Biochemist: The target is a Holliday junction resolvase from Alphaproteobacteria, possibly just one domain of it: MKVSSAKAKGRKLQQAVRDTILDAFPDLEPDDCRSCAMGSNGEDIQLSPAAARAFPFSVECKARAGIALVYDALGQAKTHSKRTPIAVIKADRKRPLVVIDLDDFMKLVK

The starting binder is an antibody Fv, with heavy (HC) and light (LC) chains each numbered sequentially: VH: EVQLVESGGGLIQPGGSLRLSCAASGLILLLSQMSWVRQAPGKGLEWVSVLFLTGETFYAGSVKGRFTISRDNSKNTLYLQMNSLRAEDTAVYYCARDHLSGWIVVWGQGTTVTVSS VL: DIQMTQSPSSLSASVGDRVTITCRASQSVRKSLNWYQQKPGKAPKLLIYAASHLESGVPSRFSGSGSGTDFTLTISSLQPEDFATYYCQQSYNSENLTFGPGTKVDIK

Co-folded model of the target and the binder:
């Protein structure tokens, strides 16, 4: 069943993001940062007030099989230098977006 | 490597004003939580102020209403505006880069403020 | 405001001694307790964060423990470069980060 597999991938990503945040903020407890597919406000990552002050980002998690082009661009950026790699991507008539490795992002903000 | 360099300290009369500067390198100030911490001669450390990632600011009760923390992202510089200075404000003032949970990861070298007649 | 106390206020020790410094908060700070070292004429330096996590580059002879209100910094075998003043600091109240009064470690 492909629907249940897609839900499992989404749950795994949400849990990995939750764990990445908790690892970066070792003073927080598990209740300060929870993963939830459907919260009361619809957020994928639910933060306590203390956690939201420390990590003031609204997080949406999407796990998709068909985003290889984005990873290819980031991979090419990694070959250019030892500086933190980013990819800049754009769809027609939309603003450019920056893509960065999650662990690299956490190093920048924590 | 992150470096923080304070300047603007000096001798000032009570009631005067000073602005301290903290030039930052190796970090993006816009993405950083920053603090000022002071130390009076022969005394311990006293937290003064914090600028959160959200732009919110908080102050120790002893300086609230007199001091203002701010930043200029184009110059990558943090400021502490100190008004209505008192003798008890005499201290070495440290610029600090905080982990977002509030522990101080990087300290500047400090700049000395002396408030006396 | 969360008040922090430290004990002892000062101590004398010899190279090789095991040194224990305590910090007490007036209310629970959970694991949000950090330790700094300061040598005369220099800026403080982070040693331990979140009660027990060793900052990068800090020697393994330093360790921290505790949660809630009672915390301990331990130096397992004191070295000549460890003679300094040590401060605890709570970061639980992110709007008012308070330090302990410090513990001075002197050579015997």
């Amino acid at each position: 069943m492909k629907v249940s597999s897609a839900k499992a991938k989404g749950r795994k990503l949400q849990q990995a993001v939750r764990d990445t945040i908790l690892d970066a903020f070792p003073d927080l407890e598990p209740d300060d940062c929870r993963s939830c597919a459907m919260g009361s406000n619809g957020e994928d990552i639910q933060l306590s007030p203390a956690a939201a002050r420390a990590f003031p980002f609204s997080v949406e998690c999407k796990a998709r099989a068909g985003i290889a082009l984005v990873y290819d661009a980031l991979g090419q950026a990694k070959t250019h230098s030892k500086r933190t790699p980013i990819a800049v991507i754009k769809a027609d008539r939309k603003r450019p977006l920056v893509v960065i490795d999650l662990d690299d992002f956490m190093k920048l903000v924590k | 490597e992150v470096q923080l360099v304070e300047s603007g300290g000096g001798l000032i009369q009570p009631g005067g004003s000073l602005r301290l500067s903290c030039a930052a390198s190796g970090l993006i100030l816009l993405l950083s939580q920053m603090s000022w911490v002071r130390q009076a001669p022969g005394k311990g450390l006293e937290w003064v102020s914090v600028l959160f990632l959200t732009g919110e600011t908080f102050y120790a009760g002893s300086v609230k209403g007199r001091f203002t923390i701010s930043r200029d992202n184009s110059k990558n510089t943090l400021y502490l505006q100190m008004n209505s200075l008192r003798a008890e404000d005499t201290a070495v003032y440290y610029c600090a880069r905080d982990h977002l949970s509030g522990w101080i990861v990087v300290w500047g070298q400090g700049t000395t403020v002396t408030v006396s007649s | 405001d969360i008040q922090m106390t430290q004990s002892p206020s000062s101590l004398s020790a010899s190279v090789g001694d095991r040194v224990t410094i305590t910090c007490r908060a007036s209310q629970s700070v959970r694991k949000s307790l950090n330790w700094y070292q300061q040598k005369p004429g220099k800026a403080p330096k982070l040693l331990i964060y979140a009660a027990s996590h060793l900052e990068s580059g800090v020697p393994s002879r330093f360790s921290g423990s505790g949660s809630g209100t009672d915390f301990t910094l331990t130096i397992s075998s004191l070295q000549p470069e460890d003679f300094a003043t040590y401060y605890c600091q709570q970061s639980y109240n992110s709007e008012n980060l308070t330090f302990g009064p410090g513990t001075k470690v002197d050579i015997k």

Where does it sit?

Structural biologist: On target residues A24 to E29 and D32, a stretch from A50 to F57, and L108 to K110 at the C-terminus. This mix of helix and loop offers nonpolar surface at F25, P26, P56, F57 and V109, acids at D27, E29 and D32, and a positive charge at R53. All structures and binding effects here are computed, not measured.

Biochemist: Could HC T54V with HC R97H weaken the interaction?

Structural biologist: Unlikely; predicted binding stays similar, and the starting design remains the running best. Originally, HC T54 in CDR-H2 rests on target P56, and HC R97 in CDR-H3 hydrogen-bonds to the target K110 backbone. Valine removes a hydroxyl and histidine shortens the reach, but the candidate's pose is too uncertain to interpret.

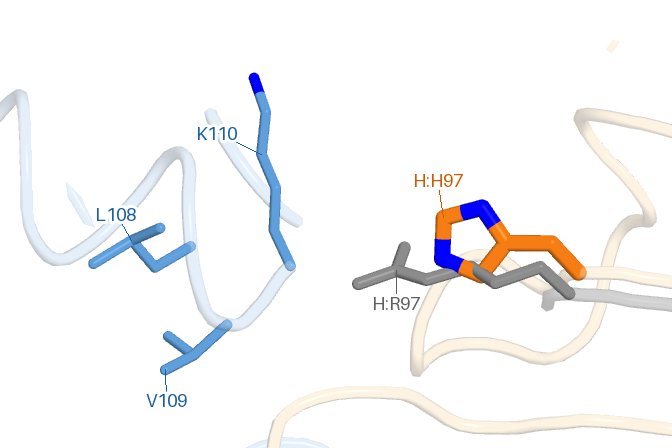
HC R97H near target L108, V109 and K110, with the old side chain gray, the new one orange and target residues blue. These views use one predicted model apiece and draw its polar contacts as dashes; only those that persist from model to model count as bonds in the text.

Biochemist: What's the binding outcome of LC Y49D?

Structural biologist: No meaningful shift is predicted, so it isn't kept. The framework tyrosine lies against target P26, which aspartate only grazes. Elsewhere, LC S94 gains a hydrogen bond to target R53. Either that compensates, or the ring contributes little.

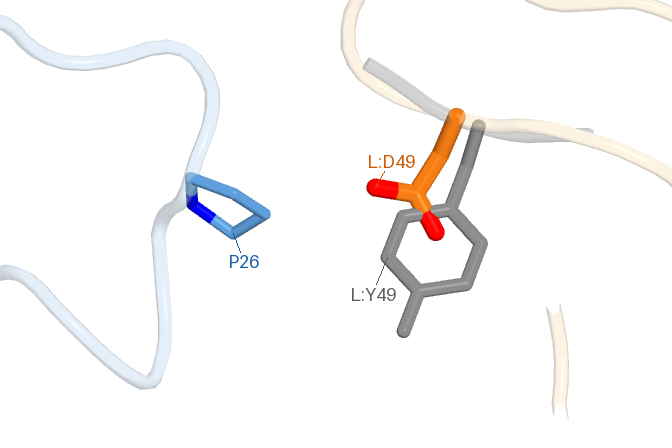
LC Y49D beside target P26.

Biochemist: Would you expect LC S94T to loosen the hold?

Structural biologist: No, the modelled hold is about the same, and serine stays. In the running best, this CDR-L3 residue only brushes target R53. Threonine keeps the hydroxyl and adds a methyl, though its placement is unresolved.

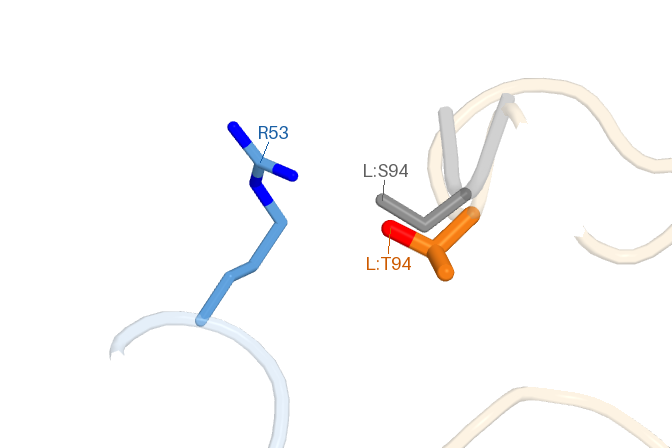
LC S94T beside target R53.

Biochemist: Does LC A50I weaken binding?

Structural biologist: Yes, in the prediction it does, so alanine stays. This CDR-L2 residue fits against target P26 and D27. A branched side chain may crowd that spot, but no reliable pose confirms it.

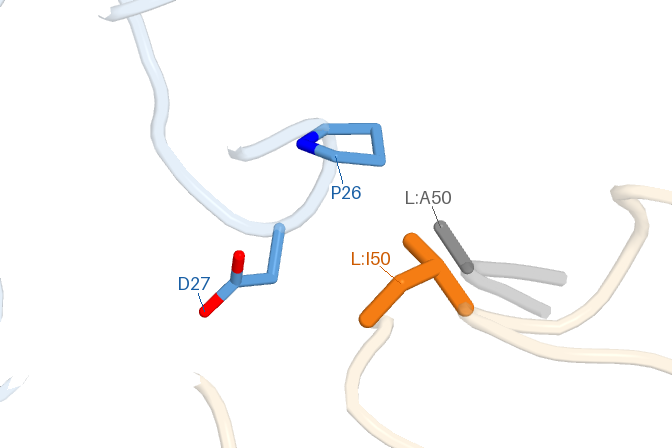
LC A50I with target P26 and D27.

Biochemist: Could HC H99K weaken the interaction?

Structural biologist: Yes, it likely does, and it is dropped. The CDR-H3 histidine hydrogen-bonds to the target A24 backbone and lies against F25 and K110. The candidate's geometry is uncertain, but lysine lacks the flat ring and could bring a positive charge near target K110.

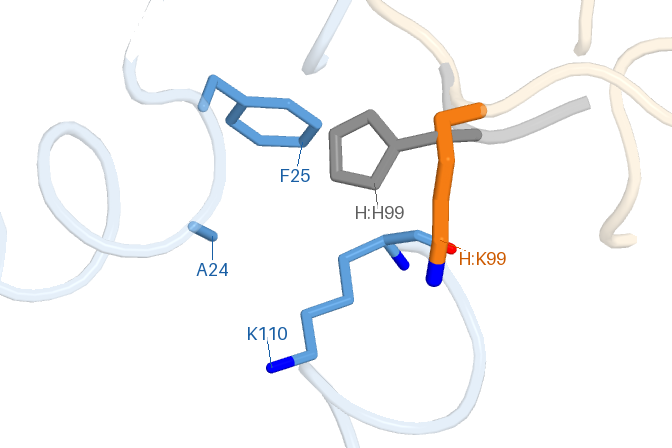
HC H99K with target A24, F25 and K110.

Biochemist: What's the binding outcome of HC L100H?

Structural biologist: A predicted improvement, making this the running best. The CDR-H3 leucine contacts target F25, A54, V109 and K110. Histidine gives up F25 but keeps the others and adds hydrogen bonds to the backbone of A54 and V109. LC S94 also bonds to target R53. I infer that this spot suits a ring that can both pack and satisfy exposed backbone groups.

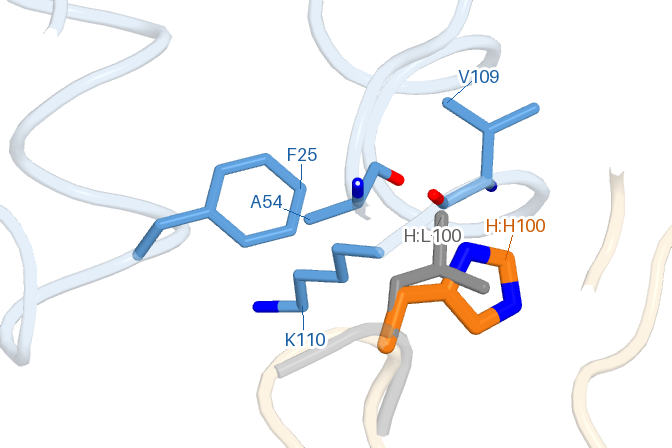
HC L100H with target F25, A54, V109 and K110.

Biochemist: Would you expect HC S101R to loosen the hold?

Structural biologist: No, it should tighten it greatly, and it joins HC H100 in the running best. Serine, also in CDR-H3, simply hydrogen-bonds to target D27. Arginine forms a salt bridge with D27 and lies along F25, L28 and A54, while LC S32 gains contact and a hydrogen bond with D27. Arginine probably succeeds by covering nonpolar surface while its broad, charged tip engages the acid.

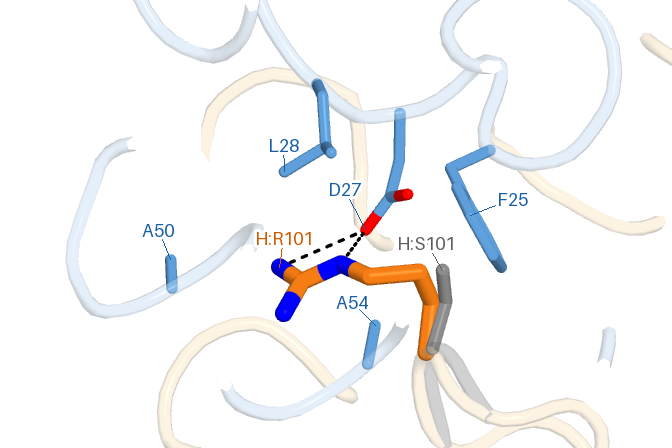
HC S101R with target F25, D27, L28, A50 and A54.

Biochemist: Does HC T54S with HC R101K weaken binding?

Structural biologist: Yes, sharply in the prediction, so neither is kept. Serine removes a methyl from the residue touching target P56, and lysine replaces the guanidinium group that pairs with target D27. With simultaneous edits and no dependable pose, this candidate can't apportion the loss.

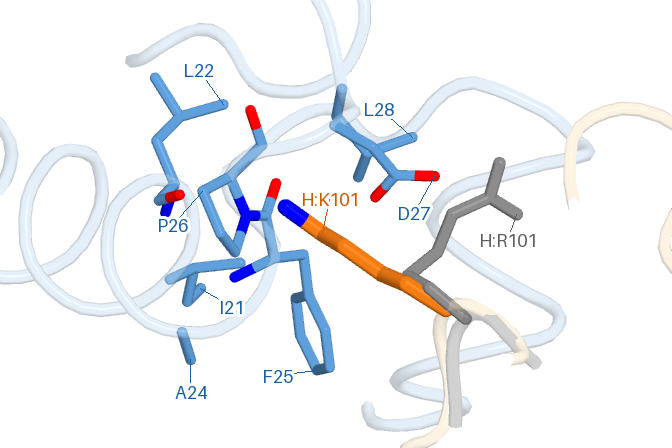
HC R101K laid onto the earlier design's pose, with target I21, L22 and A24 to L28.

Biochemist: Could HC L53F with HC F58L weaken the interaction?

Structural biologist: Yes, a large loss is expected, and both are dropped. In CDR-H2, HC L53 nestles against target P56 and F57, and HC F58 against target R53. The first edit adds rigid bulk, and the second removes a ring that suits arginine. Either could be responsible, and the candidate can't be placed reliably.

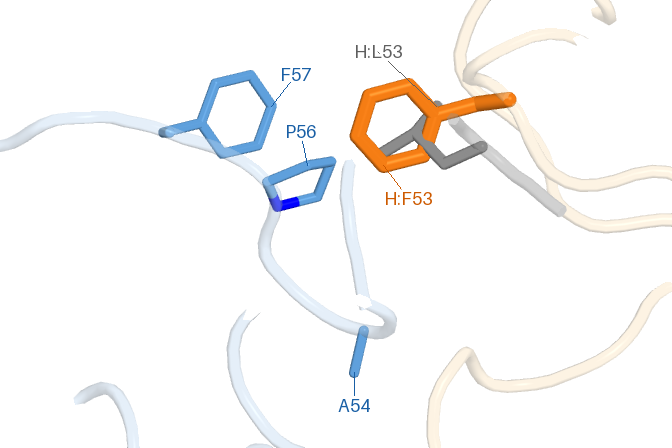
HC L53F laid onto the earlier design's pose, with target A54, P56 and F57.

Biochemist: What's the binding outcome of HC R101F?

Structural biologist: A steep predicted reduction, so arginine stays. Phenylalanine might suit target F25 and L28, but it can't form the salt bridge with D27. That is chemical inference, since its own contacts are unresolved.

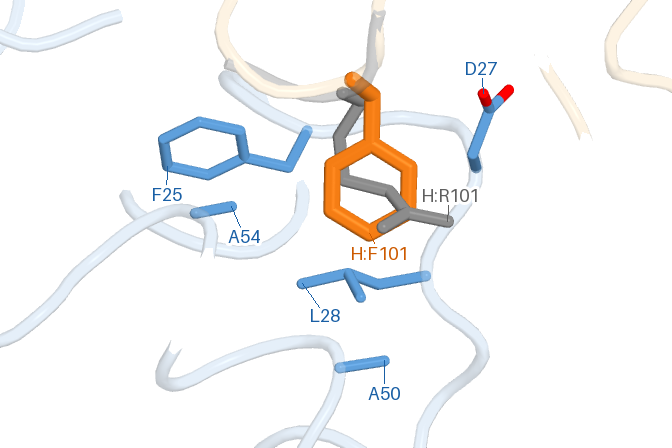
HC R101F with target F25, D27, L28, A50 and A54.

Biochemist: Would you expect HC L31P to loosen the hold?

Structural biologist: Yes, the modelled hold loosens greatly, and leucine stays. This CDR-H1 residue only skims target L108 and V109. Proline makes no lasting target contact, and HC L53 loses its contact with target F57. Proline restricts the backbone and has no amide hydrogen, so it may distort CDR-H1 and disturb the neighbouring loop.

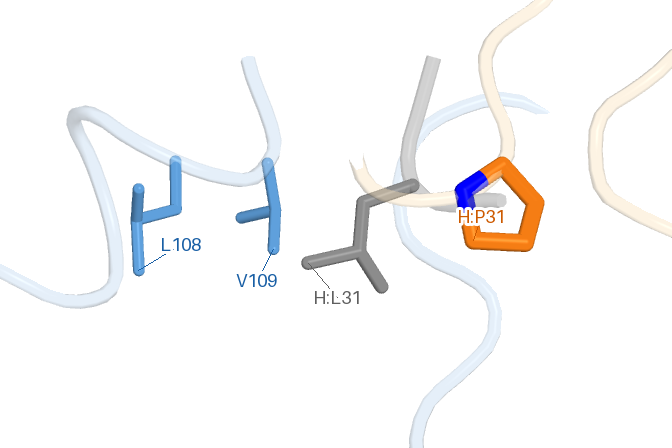
HC L31P near target L108 and V109.

Biochemist: Does HC R101K alone weaken binding?

Structural biologist: Yes, the computed loss is large, so it isn't kept. This edit could therefore account for the earlier paired result, leaving HC T54S unjudged. Positive charge seems insufficient. The pose is uncertain, but lysine is shorter and lacks the flat guanidinium, so it may not bridge to target D27 while covering F25, L28 and A54.

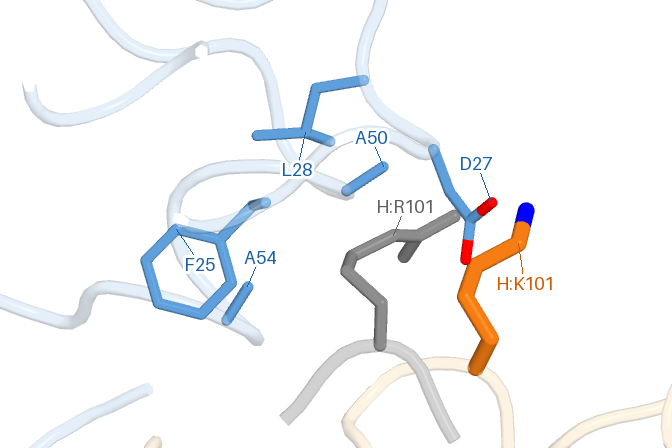
HC R101K with target F25, D27, L28, A50 and A54.

Biochemist: Could LC K31R weaken the interaction?

Structural biologist: Unlikely; it should stay similar, and the running best is unchanged. The CDR-L1 lysine is at the fringe of target P26, D27 and E29, and arginine only grazes P26 and D27. Neither forms a salt bridge, which may explain the indifference.

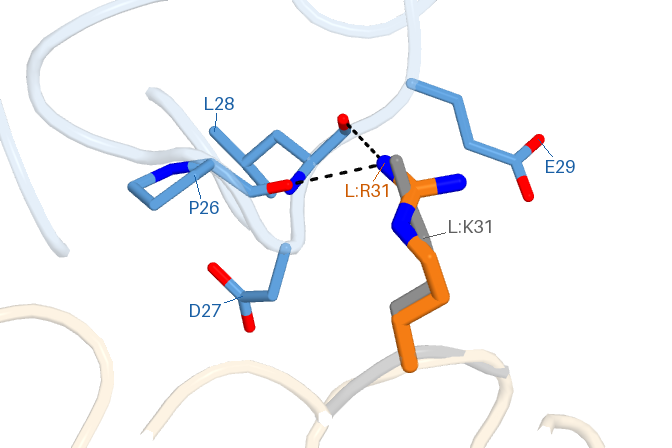
LC K31R near target P26, D27, L28 and E29.

Biochemist: What's the binding outcome of HC R101I?

Structural biologist: A large reduction is predicted, and again arginine stays. Isoleucine is short, branched and uncharged, with nothing to offer target D27. No trustworthy pose emerges, but alongside serine, lysine and phenylalanine, it suggests this position needs arginine's reach, shape and charge together.

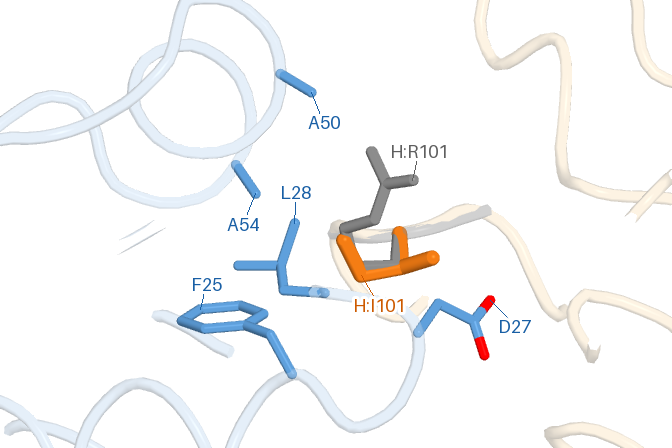
HC R101I with target F25, D27, L28, A50 and A54.

Biochemist: Would you expect HC F52Y with HC L53M to loosen the hold?

Structural biologist: No, the predicted hold tightens, and both enter the running best. In CDR-H2, tyrosine lies against target R53, as phenylalanine does. Methionine keeps leucine's contacts with target P56 and F57 and also reaches V109, while LC E95 loses contact with target R53. A longer, flexible side chain may fit this nonpolar patch better, but neither edit appears alone, so the credit belongs to the pair.

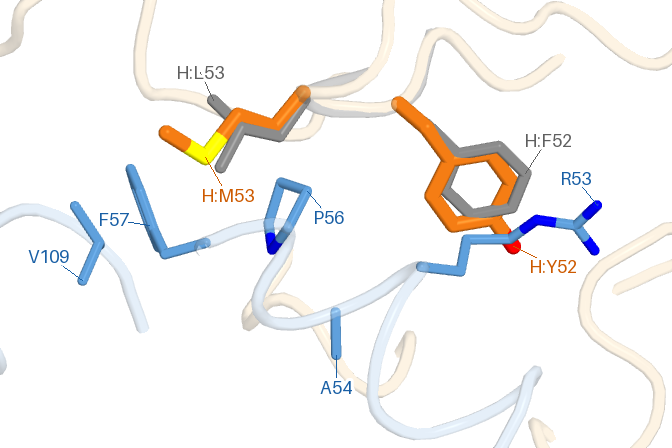
HC L53M and HC F52Y with target R53, A54, P56, F57 and V109.

Biochemist: Does LC S94T weaken binding on this background?

Structural biologist: No, predicted binding looks about the same, so serine stays. Both residues hydrogen-bond to target R53, and the extra methyl seems to add nothing.

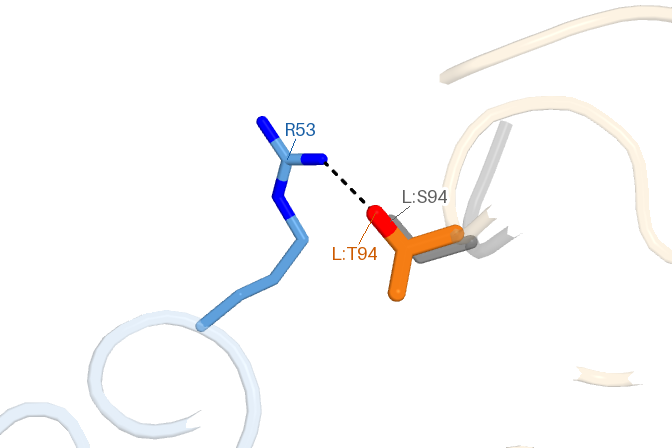
LC S94T with target R53.

Biochemist: Which design is best overall?

Structural biologist: The one carrying HC F52Y, L53M, L100H and S101R. It is predicted to bind far better than the start, with moderate confidence in the modelled interface. Its sequence is: VH: EVQLVESGGGLIQPGGSLRLSCAASGLILLLSQMSWVRQAPGKGLEWVSVLYMTGETFYAGSVKGRFTISRDNSKNTLYLQMNSLRAEDTAVYYCARDHHRGWIVVWGQGTTVTVSS VL: DIQMTQSPSSLSASVGDRVTITCRASQSVRKSLNWYQQKPGKAPKLLIYAASHLESGVPSRFSGSGSGTDFTLTISSLQPEDFATYYCQQSYNSENLTFGPGTKVDIK

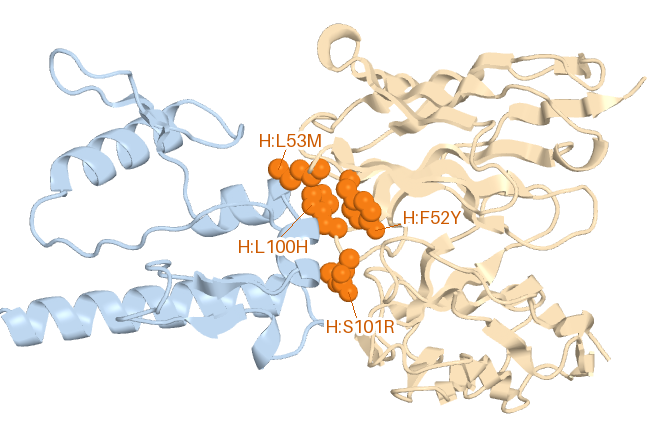
The whole final complex, with the target pale blue, the binder pale orange and side chains that differ from the start as orange spheres.

Biochemist: So what does this target want from a binder?

Structural biologist: The predictions favor an interface centred on CDR-H3. Above all, they favor arginine at HC 101, pairing with target D27 and covering F25, L28 and A54. Beside it, histidines at HC 99 and 100 combine packing with hydrogen bonds to the target backbone at A24, A54 and V109.

In CDR-H2, they favor HC M53 on target P56, F57 and V109 together with HC Y52 on target R53, which also meets HC E56 and the HC F58 ring. A small residue suits LC 50 against target P26 and D27, while the exchanges tried at LC 31, 49 and 94 matter little.

They disfavor lysine, phenylalanine or isoleucine at HC 101, lysine at HC 99, proline at HC 31, isoleucine at LC 50, and the combination of HC L53F with HC F58L.